The binder covers a mixed surface on its target, a bacterial archease domain-containing protein: a helix bearing both acidic and hydrophobic side chains, together with neighbouring strands and loops.

Target sequence: MVKLDYEPVYDITADAGIRVRAKTLEELFCHAILATFNEITDIDKVEPKEEYEIQAQNDMPFLLADIINEALVLHESKHFVASECEVLELKEDFVKVKLKGEKFDPKRHPSKLVIKAATYHRLRVEKKNEHWEAEVIFDI

Starting binder, 66 residues: MLTEEQLLKFVTYFNMSNRLRNRGLLSDEEVLEYKKELFEEFGLDMEEDFEEIWEKFKEIKKEWQQ

Predicted starting complex, target first:
Amino acid sequence: MVKLDYEPVYDITADAGIRVRAKTLEELFCHAILATFNEITDIDKVEPKEEYEIQAQNDMPFLLADIINEALVLHESKHFVASECEVLELKEDFVKVKLKGEKFDPKRHPSKLVIKAATYHRLRVEKKNEHWEAEVIFDI
Amino acid sequence: MLTEEQLLKFVTYFNMSNRLRNRGLLSDEEVLEYKKELFEEFGLDMEEDFEEIWEKFKEIKKEWQQ
């Protein structure tokens, strides 16, 4: 039950990325993390059996890329993929989230992109009238 | 003489190496080698260019946070 308002972004140089929208900044962080996992696999097939907490500290907009990179390193270290996300704490320069998911299983989870990092290239987090929007370019 | 794009990618990977170490994916020695290779890839000298890189990054952060 993942309702992500996002679309993939492709740079002319063949980089991949996401453009994410949400009503609140908290939702934006979680939507961006879950969209990242949905570019890695199909998160509709990921069961929330395990949970992890991750956190990052940096100024905006860099904070968004940094928490995504913490999620990517969690994926690399534990083979974890997330299908649920909850912001536990959000400050101007700090975020902590709880991710629920499971260990990647190639029998149940398709492989899509291999994402090396969320980059600061063209990174933006913007408040629009009634919603937030972010763009994150990946290195693949 | 990095472009802004190159600088942002460099900082991204420099910070990633620290995250990899913190999660146990790289040892201290492997992080040092990763960083040495990163400087070489971008045509930089670790001892001579380090401070200038971070000074330039701080200026970019100021511009983005206006």

The binder's first helix lies across the target helix at D66, N69, E70 and V73 and reaches the segment from A117 to H121. Its third helix meets the target around D59 and F62. All structures and binding changes here are computed predictions, not measurements. The starting binder is the first lead.

## Variant 1: V11F/T12Q/N15W

Binder V11 rests against target Y120, which N15 only grazes, while binder T12 touches T119 and hydrogen bonds to the Y120 backbone. The V11F/T12Q/N15W variant is predicted to bind far less avidly than the current lead. It has no reliable placement on the target. Three larger side chains may crowd the Y120 loop, but their effects cannot be separated.

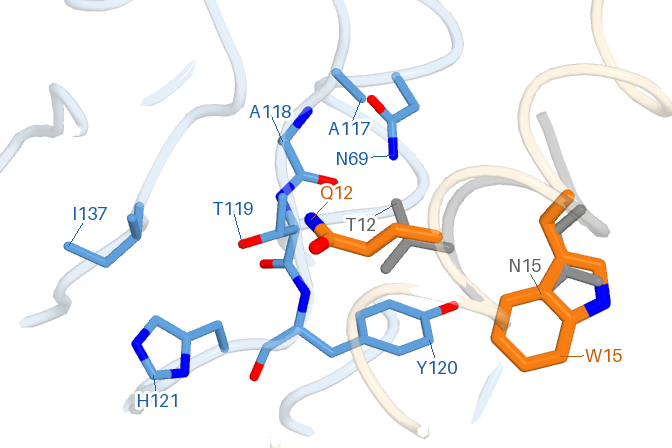
N15W and T12Q near target T119 and Y120, with old side chains gray, new ones orange and target residues blue. Only one of the repeated predictions is pictured each time, with dashes for its possible hydrogen bonds; the text counts only contacts that most of the models share.

## Variant 2: L8R/R19K/L25F

Binder L8 contacts target Y120, R19 forms salt bridges with target D66 and E70, and L25 lies against target E76 and S77. L8R/R19K/L25F makes for a much worse predicted binder. No clear binding mode emerges. One possible cost is putting a charge where leucine covered the tyrosine.

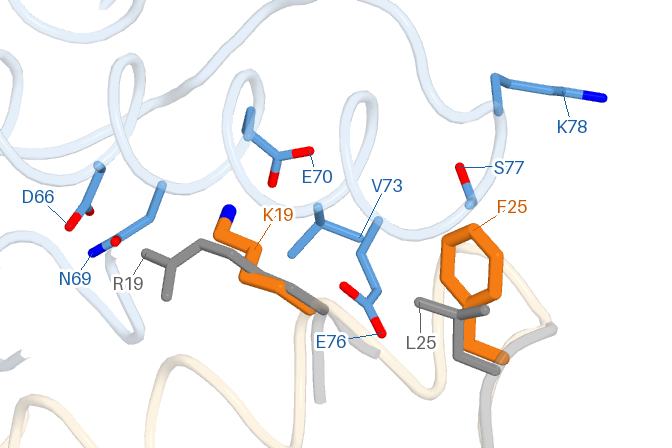
R19K and L25F near target D66, E70, E76 and S77.

## Variant 3: T12F/Y13E/M16T

Binder T12 holds the target's Y120 backbone, Y13 hydrogen bonds to target D139, and M16 sits among target N69, V73 and A117. With T12F/Y13E/M16T, the modelled complex weakens sharply. The new contacts are uncertain, but glutamate could repel D139, and threonine lacks methionine's reach.

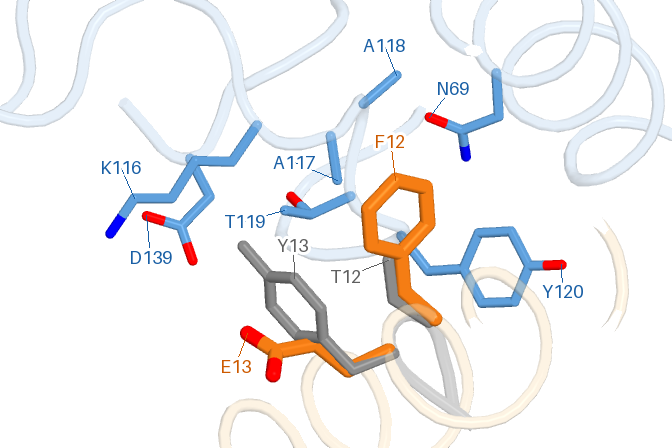
T12F and Y13E near target T119, Y120 and D139.

## Variant 4: T12I/M16W/R19H

Binder T12, M16 and R19 line one helical face, running from target T119 to E70. For T12I/M16W/R19H, predicted binding deteriorates greatly. The binder finds no convincing position, perhaps because tryptophan is too bulky for the space that flexible methionine occupies.

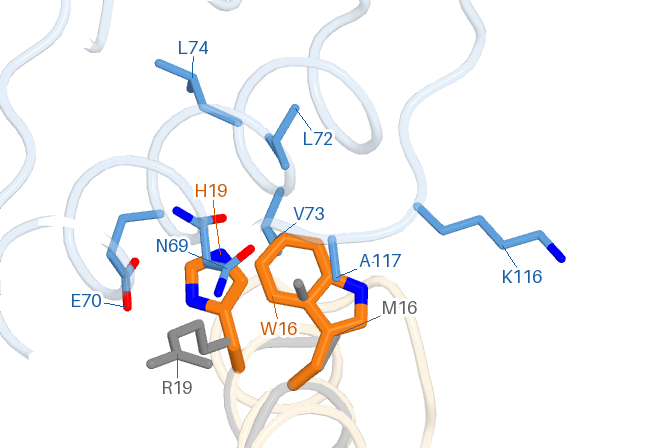
R19H and M16W near target N69, E70, V73 and A117.

## Variant 5: T12S/R19A

This pair of edits trims a methyl group from binder T12, beside target T119, and removes the arginine that pairs with target D66 and E70. The variant is expected to bind less avidly than the current lead. Its placement is uncertain. The salt bridges may be missed when nothing else compensates, though serine could also contribute.

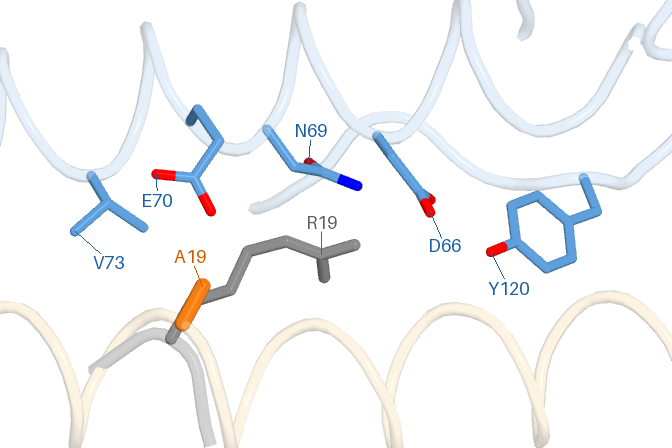
R19A near target D66, N69, E70 and V73.

## Variant 6: T12S/L20F/E59K

Binder T12 meets the target's Y120 loop, L20 touches target V73, and E59 has no steady partner on the target. T12S/L20F/E59K makes for a better predicted binder and becomes the current lead. S12 keeps the backbone hydrogen bond and F20 stays on V73, while binder L8 and K9 gain contact with target H121, and Y13 with target T119. The phenyl ring may cover V73 more fully, although no edit can be credited alone.

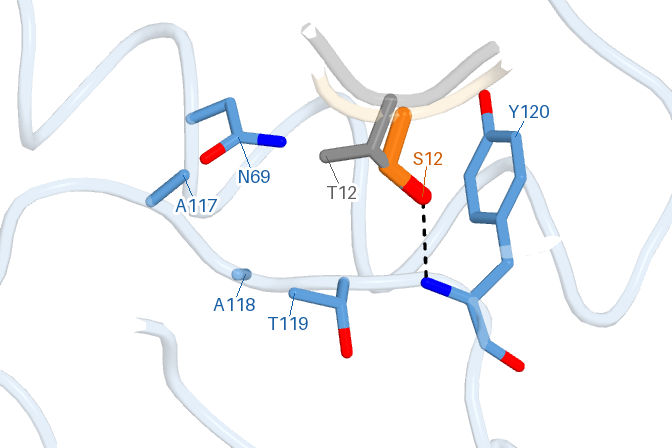
T12S near target T119 and Y120.

## Variant 7: V11M/S12Y/Y13K

Binder V11 and S12 engage target Y120, and Y13 lies against target T119 and D139. Owing to V11M/S12Y/Y13K, the computed complex weakens greatly. No dependable arrangement is found. A tyrosine at position 12 probably cannot fit as close to the target backbone as serine does.

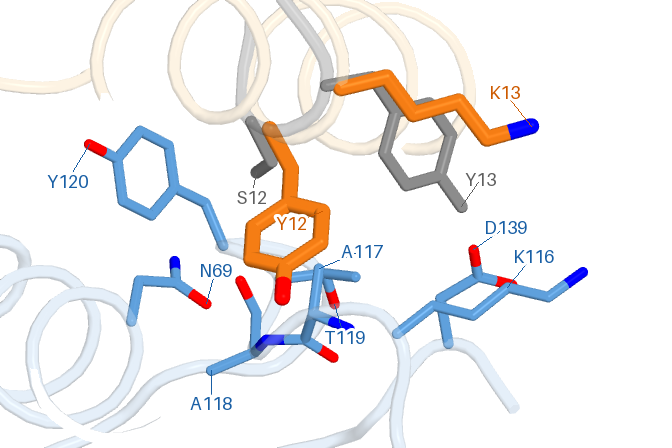
Y13K and S12Y near target T119, Y120 and D139.

## Variant 8: V11F/R19A/R23L

Binder V11 touches target Y120, R19 pairs with target D66 and E70, and R23 also pairs with E70. For V11F/R19A/R23L, predicted binding improves greatly, and all three edits join the current lead.

F11 rests on Y120, A19 fits against target E70 and V73, and L23 covers target V73 and L74. Binder N22 now hydrogen bonds to E70, and binder K9 forms a salt bridge with target D139, although the contacts gained in variant 6 lapse. Hydrophobic packing plausibly repays the loss of the arginine salt bridges, since water competes strongly for charged groups. Both V11F and R19A appear earlier in poorer variants, so a group's result is no verdict on each member.

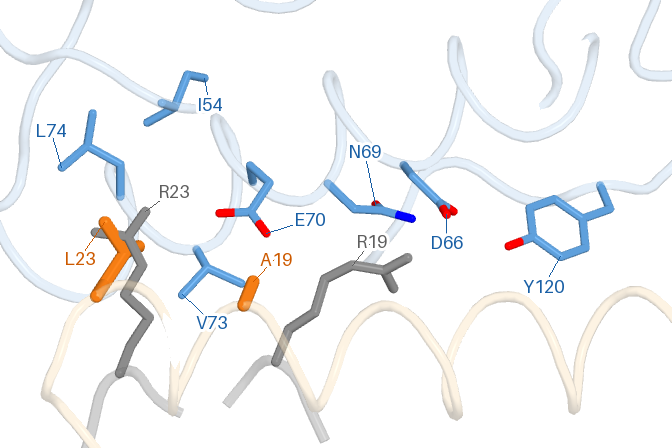
R19A and R23L near target D66, E70, V73 and L74.

## Variant 9: S12T/E30V

Binder S12 contacts target T119 and Y120, whereas E30, in the binder's second helix, makes no lasting target contact. The S12T/E30V variant is predicted to bind more avidly and becomes the current lead. T12 makes the same contacts as serine and V30 stays off the target, while binder K61 and Q65 loosen their hold on target D59. These contacts do not explain the gain.

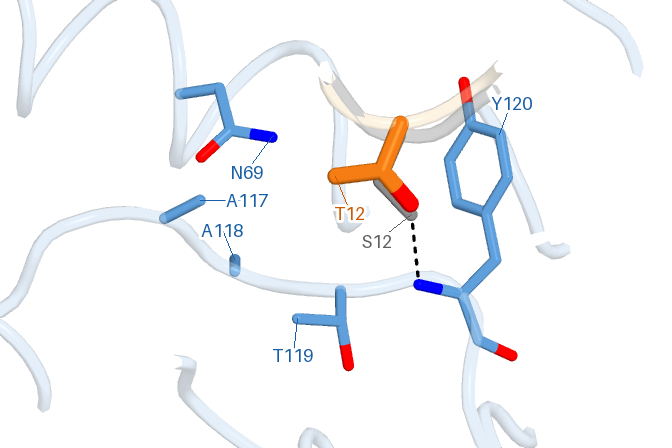
S12T near target A118, T119 and Y120.

## Variant 10: L8K/T12S/E41K

Binder L8 and T12 both lie against target Y120, while E41 is outside the interface. L8K/T12S/E41K makes for a far worse binder in the prediction. Its contacts cannot be assigned with confidence. Lysine may be a poor substitute for leucine's nonpolar surface.

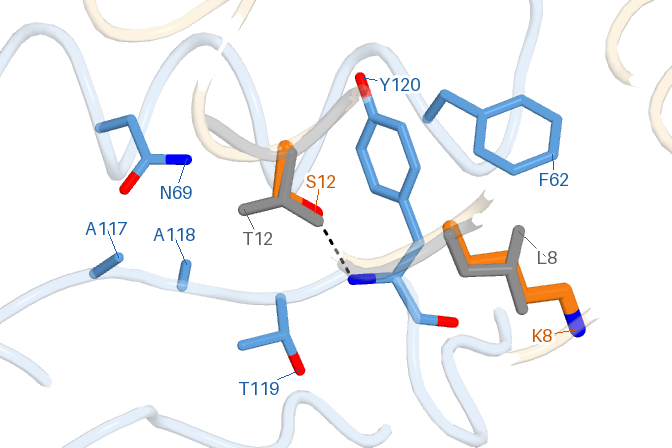
T12S and L8K near target F62, T119 and Y120.

## Variant 11: L8K/E48K/E52K

Lysines replace binder L8, on target Y120, and two third-helix glutamates with no steady target contact. With these edits, the modelled complex weakens severely. The binder has no well-defined position. Either the missing leucine or the large shift toward positive charge could be responsible.

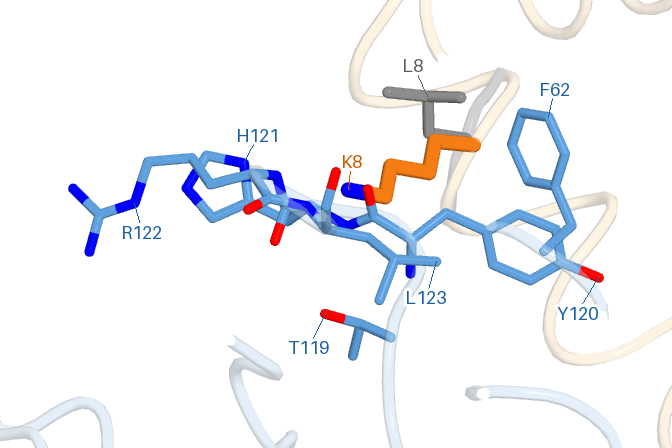
L8K near target F62, Y120 and H121.

## Variant 12: T12S/L32E

Binder T12 nestles against target T119 and Y120, and binder L32 does not engage the target. For T12S/L32E, computed binding deteriorates markedly. S12 retains the packing and the hydrogen bond, and E32 finds no partner, so the contacts leave the loss unexplained. Serine serves in earlier leads, which suggests an indirect effect of L32E or a preference for threonine in this setting.

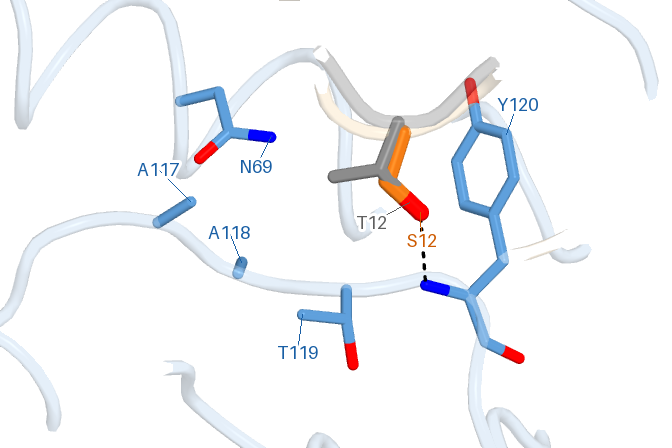
T12S near target A117, T119 and Y120.

## Variant 13: Y13L/N15S/K35R

Binder Y13 touches target A117 and hydrogen bonds to D139, binder N15 hydrogen bonds to target Y120, and K35 lies off the interface. The Y13L/N15S/K35R variant is expected to bind far less avidly than the current lead. L13 loses steady contact, S15 bonds instead to target D66 and N69, and binder T12 lets go of T119 and Y120. New contacts elsewhere, including binder W54 on target F62, apparently cannot make up for the lost hold on the loop.

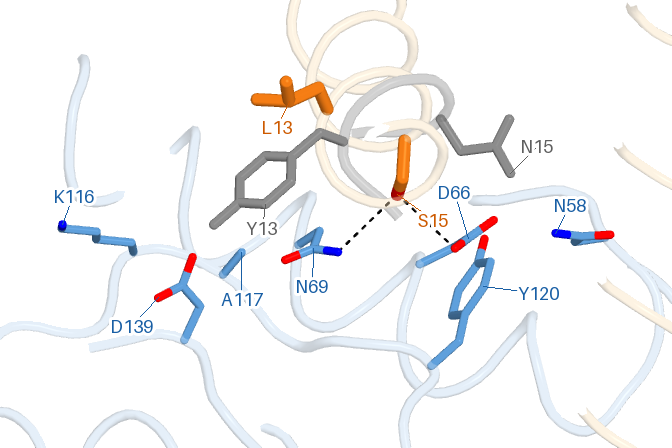
N15S and Y13L near target D66, N69, Y120 and D139.

## Variant 14: Y13L/V31F/F39L

Of these three binder residues, only Y13 steadily meets the target, at A117 and D139. Y13L/V31F/F39L makes for a much worse predicted binder. No trustworthy docking results. Leucine cannot supply tyrosine's hydrogen bond, and the second-helix edits might disturb the binder's own fold.

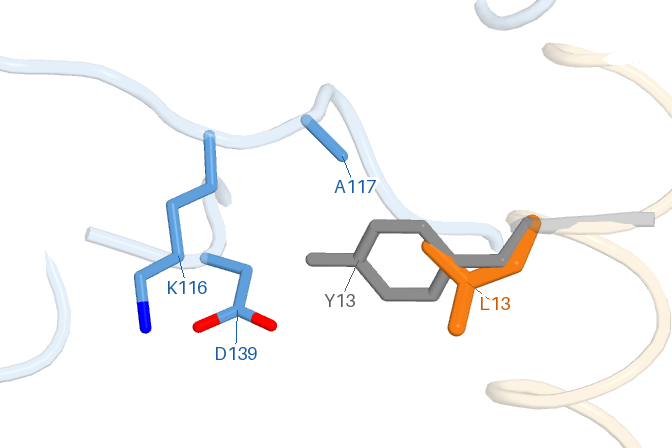
Y13L near target K116, A117 and D139.

## Variant 15: L8K/V31F

Binder L8 covers part of target Y120, while V31 has no regular target contact. Owing to L8K/V31F, the predicted complex weakens greatly. Its geometry is unresolved. Every variant with a positive charge at position 8 fares badly, which suggests a need for a hydrophobic residue, though that edit never occurs alone.

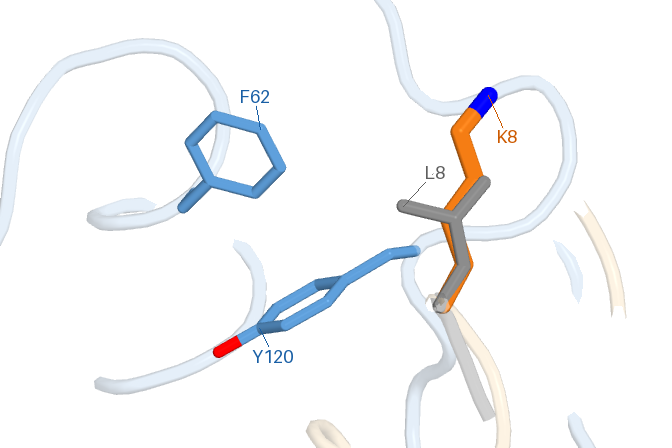
L8K near target F62 and Y120.

## Variant 16: A19V/K61Y/W64F

Binder A19 abuts target E70 and V73. Binder K61 bonds to target N58 and D59, and W64 spans target P61, F62 and L123. For A19V/K61Y/W64F, modelled binding deteriorates steeply. The new interface is uncertain, but tyrosine cannot keep the salt bridge to D59, and phenylalanine probably covers less of the hydrophobic patch than tryptophan.

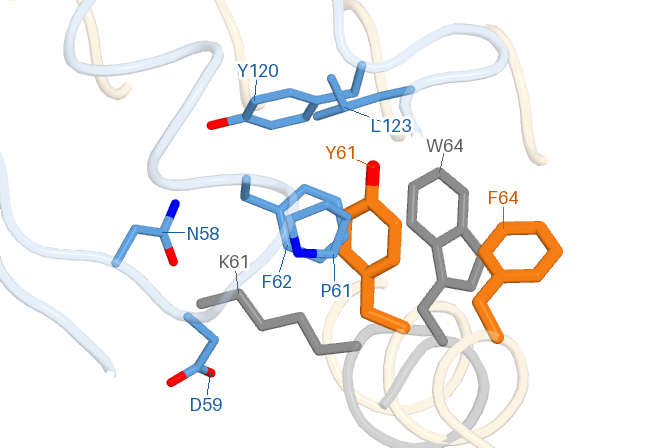
K61Y and W64F near target D59, P61, F62 and L123.

## Variant 17: M16Y/A19H/K61Y

Binder M16 and A19 both touch target V73, and K61 pairs with target D59. The M16Y/A19H/K61Y variant is predicted to bind much less avidly than the current lead. It settles into no clear orientation. Rigid rings may crowd the target helix, compounding the loss of lysine's charge.

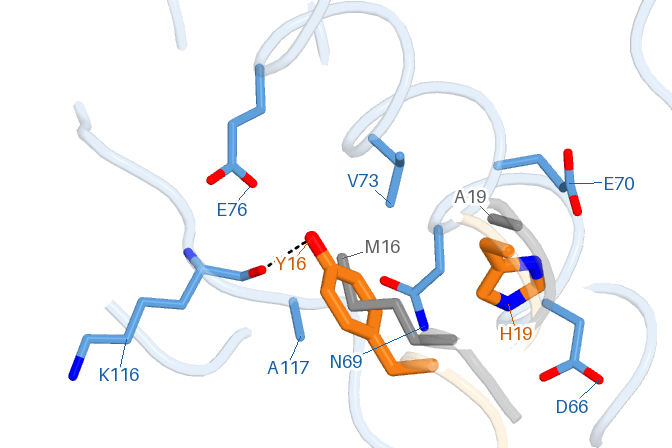
M16Y and A19H near target N69, E70, V73 and A117.

## Variant 18: A19R/L23M/Q65L

Binder A19 and L23 together cover target E70, V73 and L74, while Q65 only brushes target D59 and M60. A19R/L23M/Q65L makes for a far worse computed binder. Without a reliable placement, there is no evidence that the original salt bridges return. Arginine may no longer suit the remodelled interface, though either other edit could be the cause.

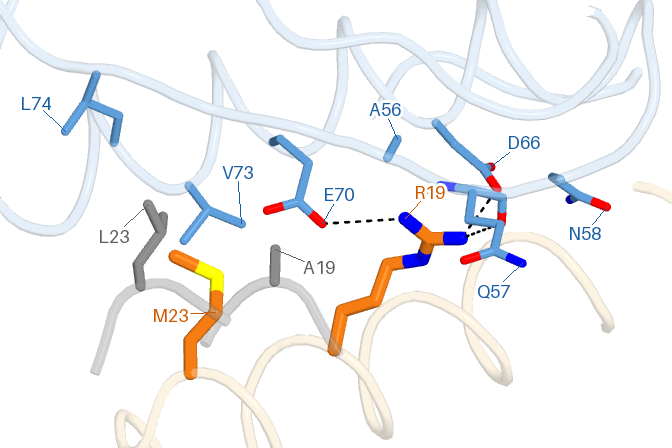
A19R and L23M near target D66, E70, V73 and L74.

## The resulting design

The best design is variant 9, predicted to bind far better than the start and modelled with a confident interface. It carries V11F/R19A/L20F/R23L/E30V/E59K, with position 12 back at threonine.

Final sequence: MLTEEQLLKFFTYFNMSNAFRNLGLLSDEVVLEYKKELFEEFGLDMEEDFEEIWEKFKKIKKEWQQ

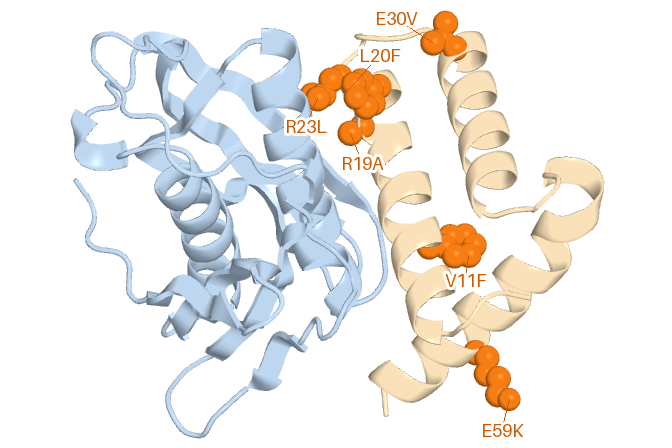
The final complex, with the target pale blue, the binder pale orange and side chains that differ from the start as orange spheres.

Around target Y120, the predictions favor hydrophobic binder residues (L8, F11 and F57), a hydrogen bond from N15, and a small hydroxyl-bearing residue at position 12 that bonds to the target backbone. Binder Y13 extends this hold to target D139. Over target V73 and L74, they favor a nonpolar face of flexible M16, small A19, F20 and L23, with binder N22 as a polar partner for E70. In the third helix, K61 complements target D59, and the broad ring of W64 covers target P61, F62 and L123.

Because the edits come in groups, the cautions are inferences. The predictions disfavor positive charge at binder position 8, bulk at 12, rings at 16, and replacement of Y13, K61 or W64.